# Mutating a minibinder against an archaeal adenosyltransferase

A phenylalanine, a large oily ring carried on a loop, stood out beside the arginine-bearing helices of this site. It belonged to the target, an archaeal ATP:cob(I)alamin adenosyltransferase.

Target sequence: MGDIDELNTKIGTLIALLEINKNEYAISIKGGNLKLKDALSSIQSDLFSIGADIASSANKAFMPKRRISREDVQRLESYADSMGHAFPALSSFVLPGGCVEAAAADEARAVARRAERSVVNAANSFKIENVEILAYMNRLSSVLFVAARFINNANGVKETPPDY

The starting minibinder had 86 residues: MKLNKKQQALFDKLAKKIKEYVDPRHGKKRADATAKLLLIALLEYVGEGSEEGFDKFKTSDEGDQVFYFLTADDIEEIKEVFKKNE

Here is the predicted structure of the unmutated complex.
């Protein structure tokens, strides 16, 4: 629960940075263009629903208004696909960071990885009834990864490989 | 370390998916490098021999950089084909 809330706040920080810097990145999806900040806001709503659903698994008195579906996972994947087409495929690993918005996306990504592990641990401790939560959390860090690369590419920021 | 027949077939399928996703936009050299990274990740799965090991790798920084082009269905298939039991 706390890790999902923290992730949601990190996505909020990224959105705020996009608004302050007046950066209006667009992603192309089926049906037209979508602002990156609106995709991120949709992810925030999904995370709220995930948190409520997990709480209802531990205490049936909680009832989420909406449960994450495979369609929601597919929508998340469409965001990653759109942004992933906008930058070169990686020939090596890259260090997190770049411009300030990309760094914020990579920070959210690290928190998303921790939140995914927390959800897996919760599933092992008690049954999470909605398996799509696991799928959603599994894919979210990939979306934030491509968002960081997408933002850096759009700003002409060159990313650095690590020394091995 | 090497993949069994079923694991090799899945790798070949995913490498083809990488080529179709990457090659038209980024060139064959980049597509080949991306497929190499996938192979390294899958061999790590074989070395760990468990779904828990795969989840740990997948949730690492390196995992994001290998798996970002895959879908949830792809990830579920990898787990089924690579799981340690038989």
């Amino acid at each position: 629960m706390g890790d999902i809330d923290e992730l949601n706040t990190k996505i909020g920080t990224l959105i705020a940075l996009l608004e302050i810097n007046k950066n209006e990145y667009a992603i192309s999806i089926k049906g037209g263009n979508l602002k990156l900040k609106d995709a991120l806001s949709s992810i925030q709503s999904d995370l709220f629903s995930i948190g409520a659903d997990i709480a209802s698994s531990a205490n049936k008195a909680f009832m989420p208004k909406r449960r994450i579906s495979r369609e929601d996972v597919q929508r998340l994947e469409s965001y990653a696909d759109s942004m992933g087409h906008a930058f070169p495929a990686l020939s090596s690993f890259v260090l997190p960071g770049g411009c300030v918005e990309a760094a914020a996306a990579d920070e959210a990504r690290a928190v998303a990885r921790r939140a995914e592990r927390s959800v897996v641990n919760a599933a092992n401790s008690f049954k999470i009834e909605n398996v799509e939560i696991l799928a959603y959390m599994n894919r979210l860090s990939s979306v934030l990864f491509v968002a960081a690369r997408f933002i850096n590419n759009a700003n002409g920021v060159k990313e650095t490989p690590p020394d091995y | 370390m090497k993949l069994n027949k079923k694991q090799q077939a899945l790798f070949d399928k995913l490498a083809k998916k990488i080529k179709e996703y990457v090659d038209p936009r980024h060139g064959k050299k980049r597509a080949d490098a991306t497929a190499k990274l996938l192979l390294i990740a899958l061999l790590e799965y074989v070395g760990e021999g468990s779904e828990e090991g795969f989840d740990k790798f997948k949730t690492s920084d390196e995992g994001d950089q290998v798996f970002y082009f895959l879908t949830a269905d792809d990830i579920e298939e990898i787990k089924e084909v690579f799981k340690k039991n038989e």

No experiment stood behind the structures or binding outcomes described here; all were predictions. Each mutant was made from the current lead, the best design so far, and compared with it.

## Around the target's arginines

The first mutant, D61E+D64A, changed two aspartates in binder helix 4. Their contacts were unknown, because the starting design could not be placed reliably on the target. As a result of these mutations, predicted affinity decreased. The mutant could not be placed either, so no contact explained the decline, and both aspartates stayed.

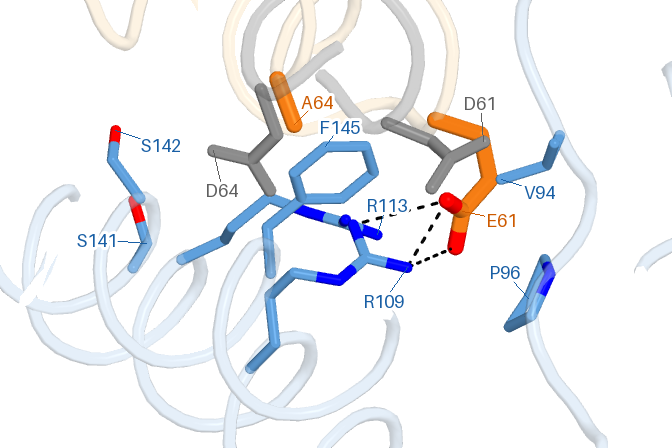
D61E+D64A near target R109, R113 and F145, with old side chains gray, new ones orange and target residues blue. Each close-up shows one of several predicted models, with close polar atoms joined by dashes; the text counts only contacts that most of the models share.

R25Q+A72I+E76L altered binder helices 1 and 5, again without known starting contacts. The modelled interface was plausibly more stable, and this mutant became the current lead. In the pose that emerged, binder I72 nestled against target R70, V73, A135, N138 and R139, with a backbone hydrogen bond to target E77. Binder Q25 touched and hydrogen-bonded to target H85, while L76 found no lasting partner. Isoleucine probably covered surface that alanine was too small to reach, although no mutation was tested alone.

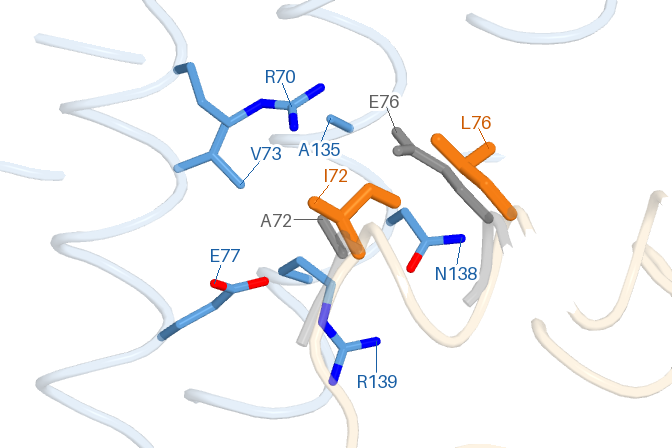
A72I+E76L beside target R70, V73, E77 and R139.

R30Q+I72A+I75L removed that isoleucine and changed two lightly engaged binder residues: R30 grazed target A89 and L90, and I75 grazed target N138 and R139. Predicted affinity toward the target was lost, and the lead stood. The pose became uncertain again, consistent with a need for nonpolar bulk at position 72, though the other mutations may have contributed.

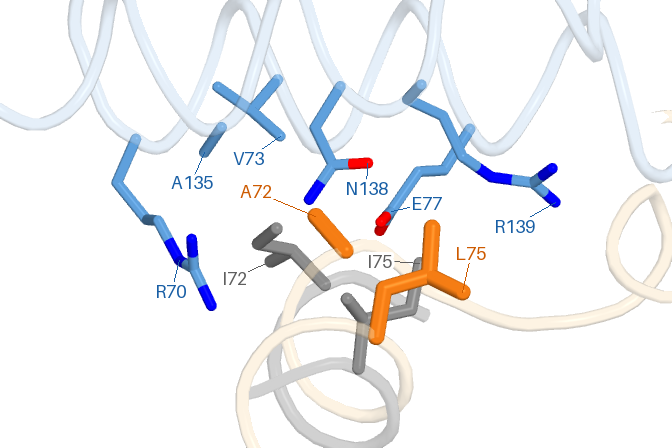
I72A+I75L near target V73, A135, N138 and R139.

Q25P+K58V+L70Q replaced the binder's partner for target H85, together with K58 and L70. Binder K58, in helix 3, formed a salt bridge with target E116 and hydrogen bonds to target S141 and the N138 backbone. Loop residue L70 bonded through its backbone to target R139. Upon mutation, the complex was predicted to form far less readily, and the mutant, lacking a dependable pose, was dropped. Valine could not keep the salt bridge, and proline may have distorted helix 1.

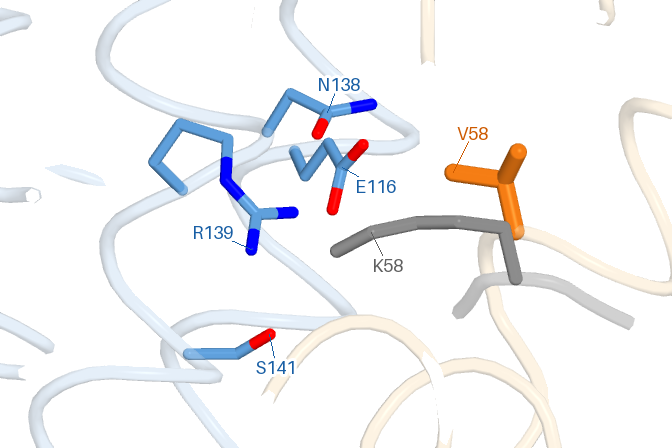
K58V laid onto the earlier pose, near target E116, N138, R139 and S141.

## Helix 2 and the target's loop

T34N+L38K changed two residues of binder helix 2 that had no persistent contact with the target. The pair was computed to be roughly affinity-neutral and was not carried forward. Binder N34 touched target L90 and hydrogen-bonded to its backbone, while K38 engaged nothing steadily. Packing was lost between binder Q25 and target H85 and between binder A33 and target S91, so gains and losses may have cancelled.

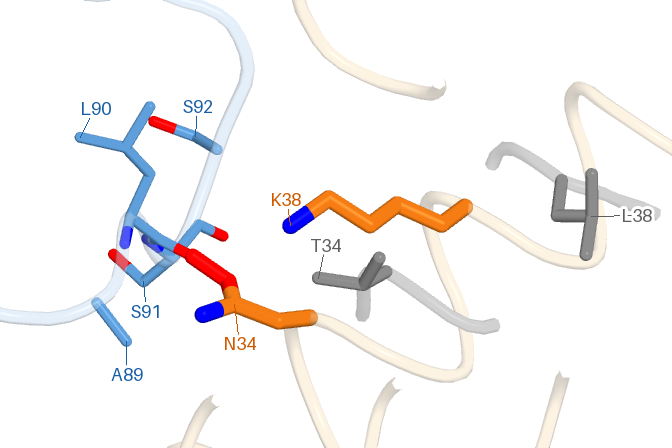
T34N+L38K alongside target A89, L90, S91 and S92.

## Helices 3 and 4 and their surroundings

K58A+Y68F removed the lysine paired with target E116 and the hydroxyl of binder Y68, a helix 4 residue resting on target F145 and V146. Predicted affinity decreased, leaving the lead unchanged. No trustworthy pose remained. Losing the charge pair was a plausible cause, but the hydroxyl could also have mattered.

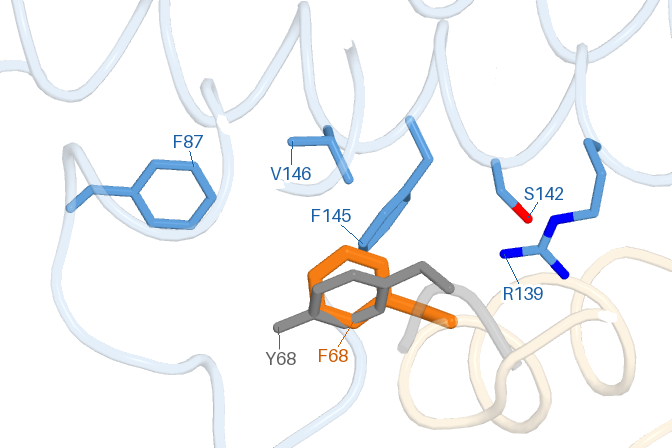
Y68F among target F87, F145 and V146.

In D61I+Q65R+I75V, the outgoing binder D61 had formed salt bridges with target R109 and R113. Binder Q65 had lain against target F145 and F93, the loop phenylalanine, and hydrogen-bonded to the target's V94 backbone; I75 had made only glancing contact. The modelled interface was plausibly much less stable, and the mutant was set aside. Its placement was unresolved, but removing an acid and adding a base probably suited this arginine-rich surface poorly.

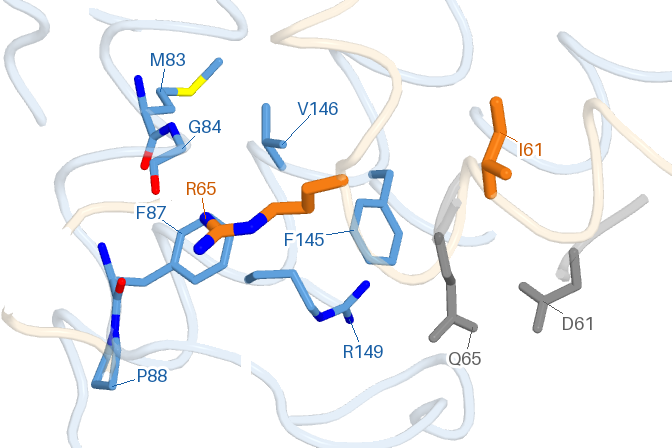
D61I+Q65R laid onto the earlier pose, with target F87, F145, V146 and R149.

S60A+D61N+D73R changed three binder residues facing target arginines: S60 brushed R113, D61 paired with R109 and R113, and D73 paired with R70. Much predicted affinity was lost, and the lead was retained. The mutant had no settled pose. Asparagine resembled aspartate in size but lacked its charge, and arginine at position 73 would be expected to repel target R70, again suggesting an electrostatic cause.

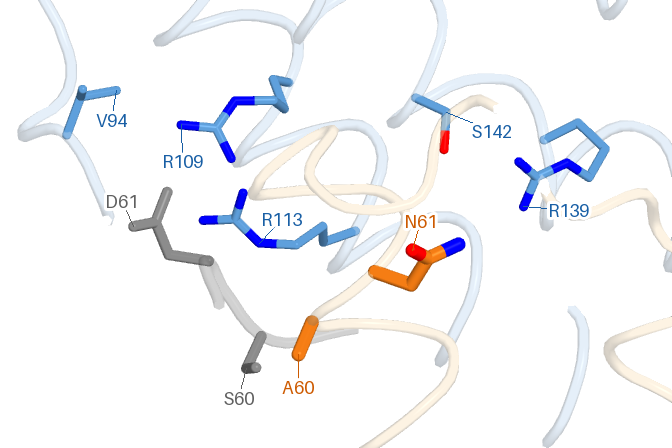
S60A+D61N laid onto the earlier pose, near target R109 and R113.

T59P+Q65M+Y68F revisited binder Q65 and Y68, both against target F145. It also replaced T59 in helix 3, which leaned on target E116 and R117 and bonded through its backbone to target R113 and R117. The complex was expected to form far less readily, and the mutant, which could not be positioned reliably, was discarded. Proline may have disturbed the backbone, while methionine lacked glutamine's hydrogen-bonding amide.

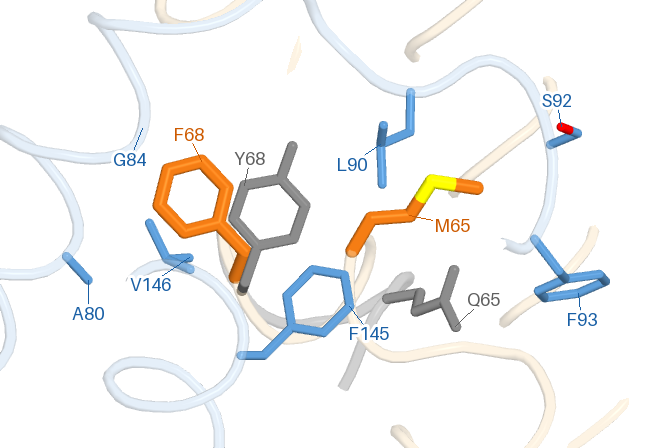
Q65M+Y68F near target L90, F93, F145 and V146.

Y21F+F67V+T71G trimmed three binder side chains. Y21 had touched target H85, the F67 backbone had bonded to target R139, and T71 had rested against target E77. This was predicted to be a strongly affinity-reducing change, and it was not kept. Without a credible pose the cause stayed unclear, though glycine may have loosened the loop before I72, and valine generally suits helices poorly.

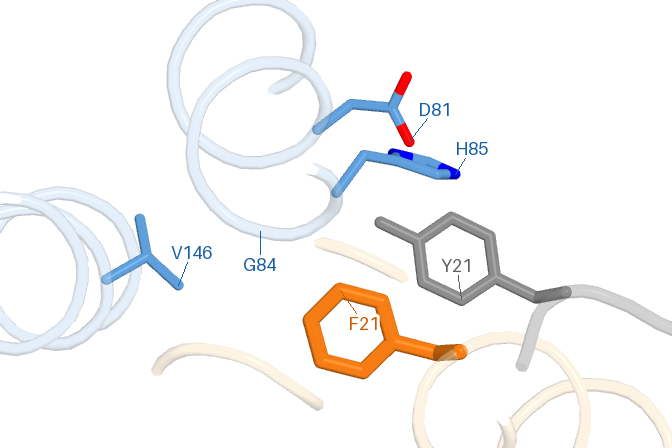
Y21F laid onto the earlier pose, beside target D81, G84 and H85.

## Helices 1 and 2 and the periphery

L38K+S50T+L70F combined the helix 2 lysine with two loop mutations. Binder L38 and S50 had no regular partners, and L70 had its backbone bond to target R139. As a result of these mutations, predicted affinity increased greatly, making this the current lead. Binder K38 now lay against target F93 and hydrogen-bonded to the target's S92 backbone. F70 kept the backbone bond, and T50 remained unengaged.

Elsewhere, binder Q25 shifted from target H85 to P88 and A89, and binder H26 met target S91. Binder A33 lost target S91, and K58 lost its bond to target S141. Lysine's long stem and polar tip seemed to suit the target's loop, yet L38K had brought no gain alongside T34N, so any benefit apparently depended on its companions.

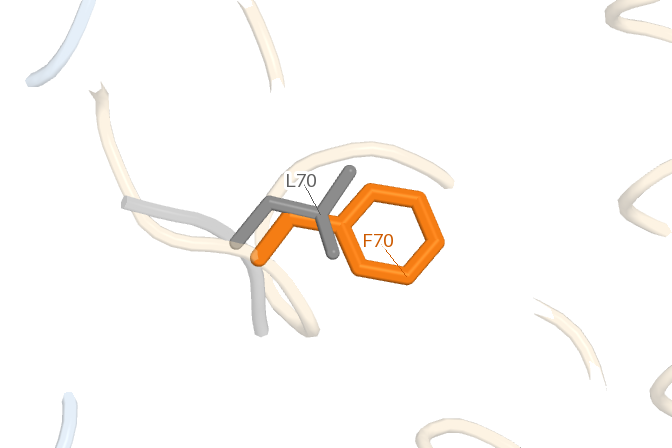
L70F, with no target residue close enough to be drawn.

I40N+D74E changed residues in binder helices 2 and 5, neither in sustained contact with the target. The computed interface was plausibly more stable, and both mutations joined the lead. Neither new side chain engaged the target steadily, so contacts did not explain the gain.

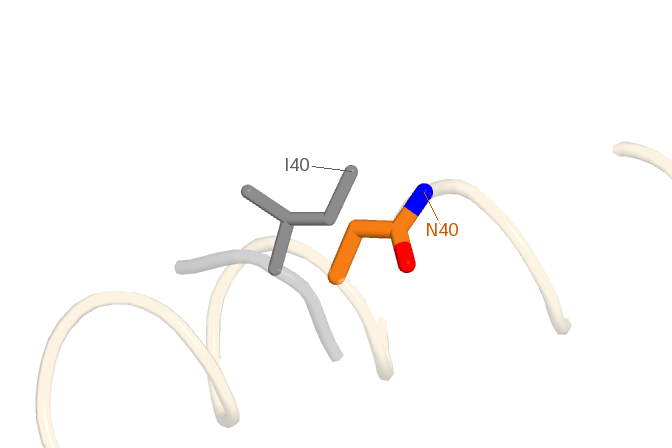
I40N, with no target residue near enough to show.

L10I+D23E made two conservative swaps in binder helix 1, also at positions without lasting target contacts. Predicted affinity toward the target was gained, and this mutant became the current lead. The new residues remained unengaged, but binder Y21 moved from target H85 to A89, L37 reached target Y164, and Y68 reached target F87, while V66 left target F93. A subtle repositioning of the binder may have been responsible.

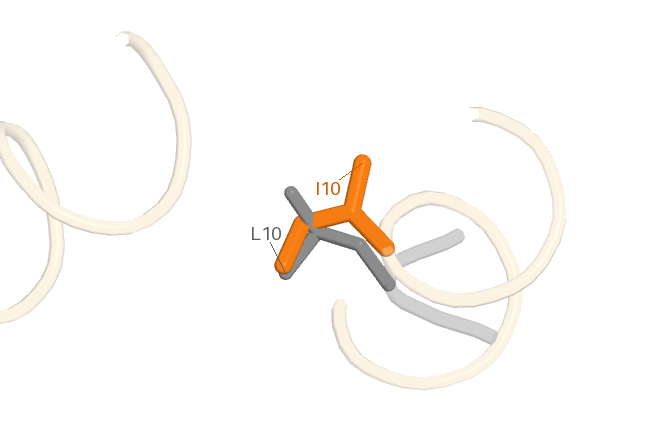
L10I, with the old binder laid onto the new pose and no target residue close enough to draw.

## The target's helical face

K58A+I72K replaced binder K58, still paired with target E116, and I72, seated against target A135, N138 and R139. The change was computed to be strongly affinity-reducing, and the lead stood. Binder A58 only skimmed target E116 and N138. K72 kept its contacts with target E77 and A135 but brought positive charge close to target R70, and binder F67 and I75 lost contacts with target R139. A missing salt bridge and added repulsion probably acted together.

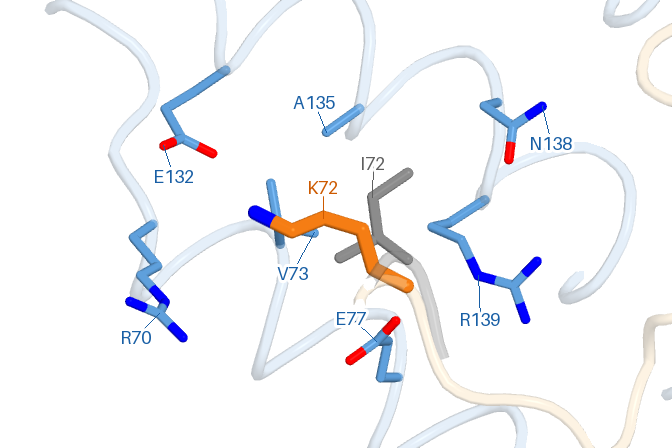
I72K near target R70, E77, A135 and R139.

S60Y+D64Y introduced two large rings. Binder S60 had only brushed target R113, whereas D64 formed salt bridges with target R109 and R113, hydrogen-bonded to target S141 and touched target F145. Upon mutation, the complex was predicted to form far less readily, and the mutant was dropped. It had no reliable pose; the tyrosines probably crowded the site while leaving the arginines short of a countercharge.

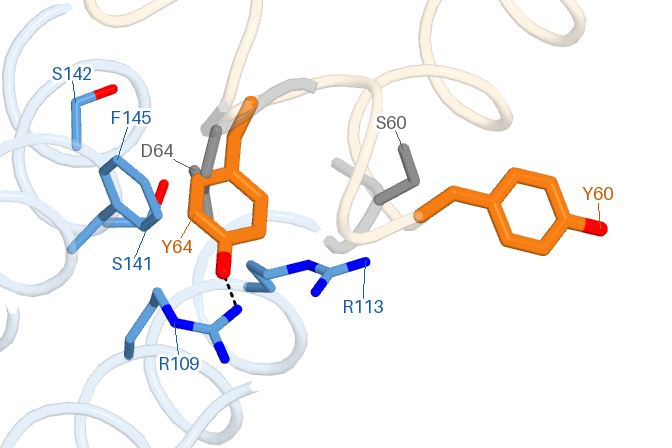
S60Y+D64Y beside target R109, R113, S141 and F145.

## What this target wanted from a binder

The best design carried L10I+D23E+R25Q+L38K+I40N+S50T+L70F+A72I+D74E+E76L. It had a confidently modelled interface and was predicted to bind far better than the start.

Final sequence: MKLNKKQQAIFDKLAKKIKEYVEPQHGKKRADATAKLKLNALLEYVGEGTEEGFDKFKTSDEGDQVFYFFTIDEILEIKEVFKKNE

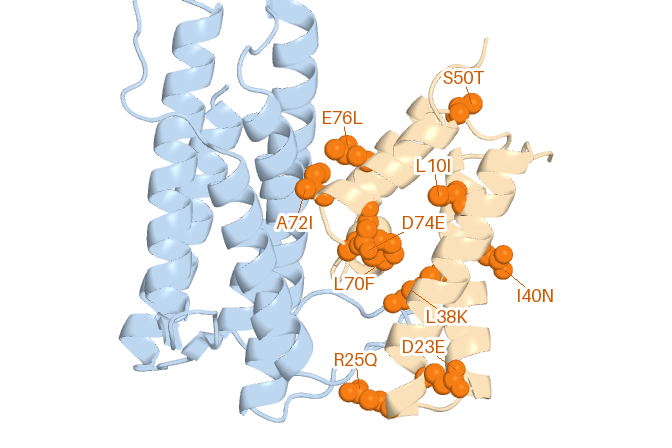
The whole final complex, with the target pale blue, the binder pale orange and side chains that differ from the start as orange spheres.

The predictions favored matched charges: binder D61 and D64 at the target's R109 and R113 patch, D73 opposite target R70, and K58 opposite target E116. They also favored nonpolar bulk at binder position 72, tyrosine at 68 against target F87, L90, F145 and V146, and glutamine at 65 for both packing and hydrogen bonding. Along the target's loop, the preferred design set binder L37 and K38 against target F93, while polar Q25, H26, R30 and T34 bonded to target A89 or S91.

The predictions disfavored mutants that removed those charge pairs, added positive charge near the target's arginines, shrank I72, or put proline into contacting helices. Because mutations always came in groups, each preference remained an inference, and the gains from residues without target contacts suggested that positions beyond the interface also deserved testing.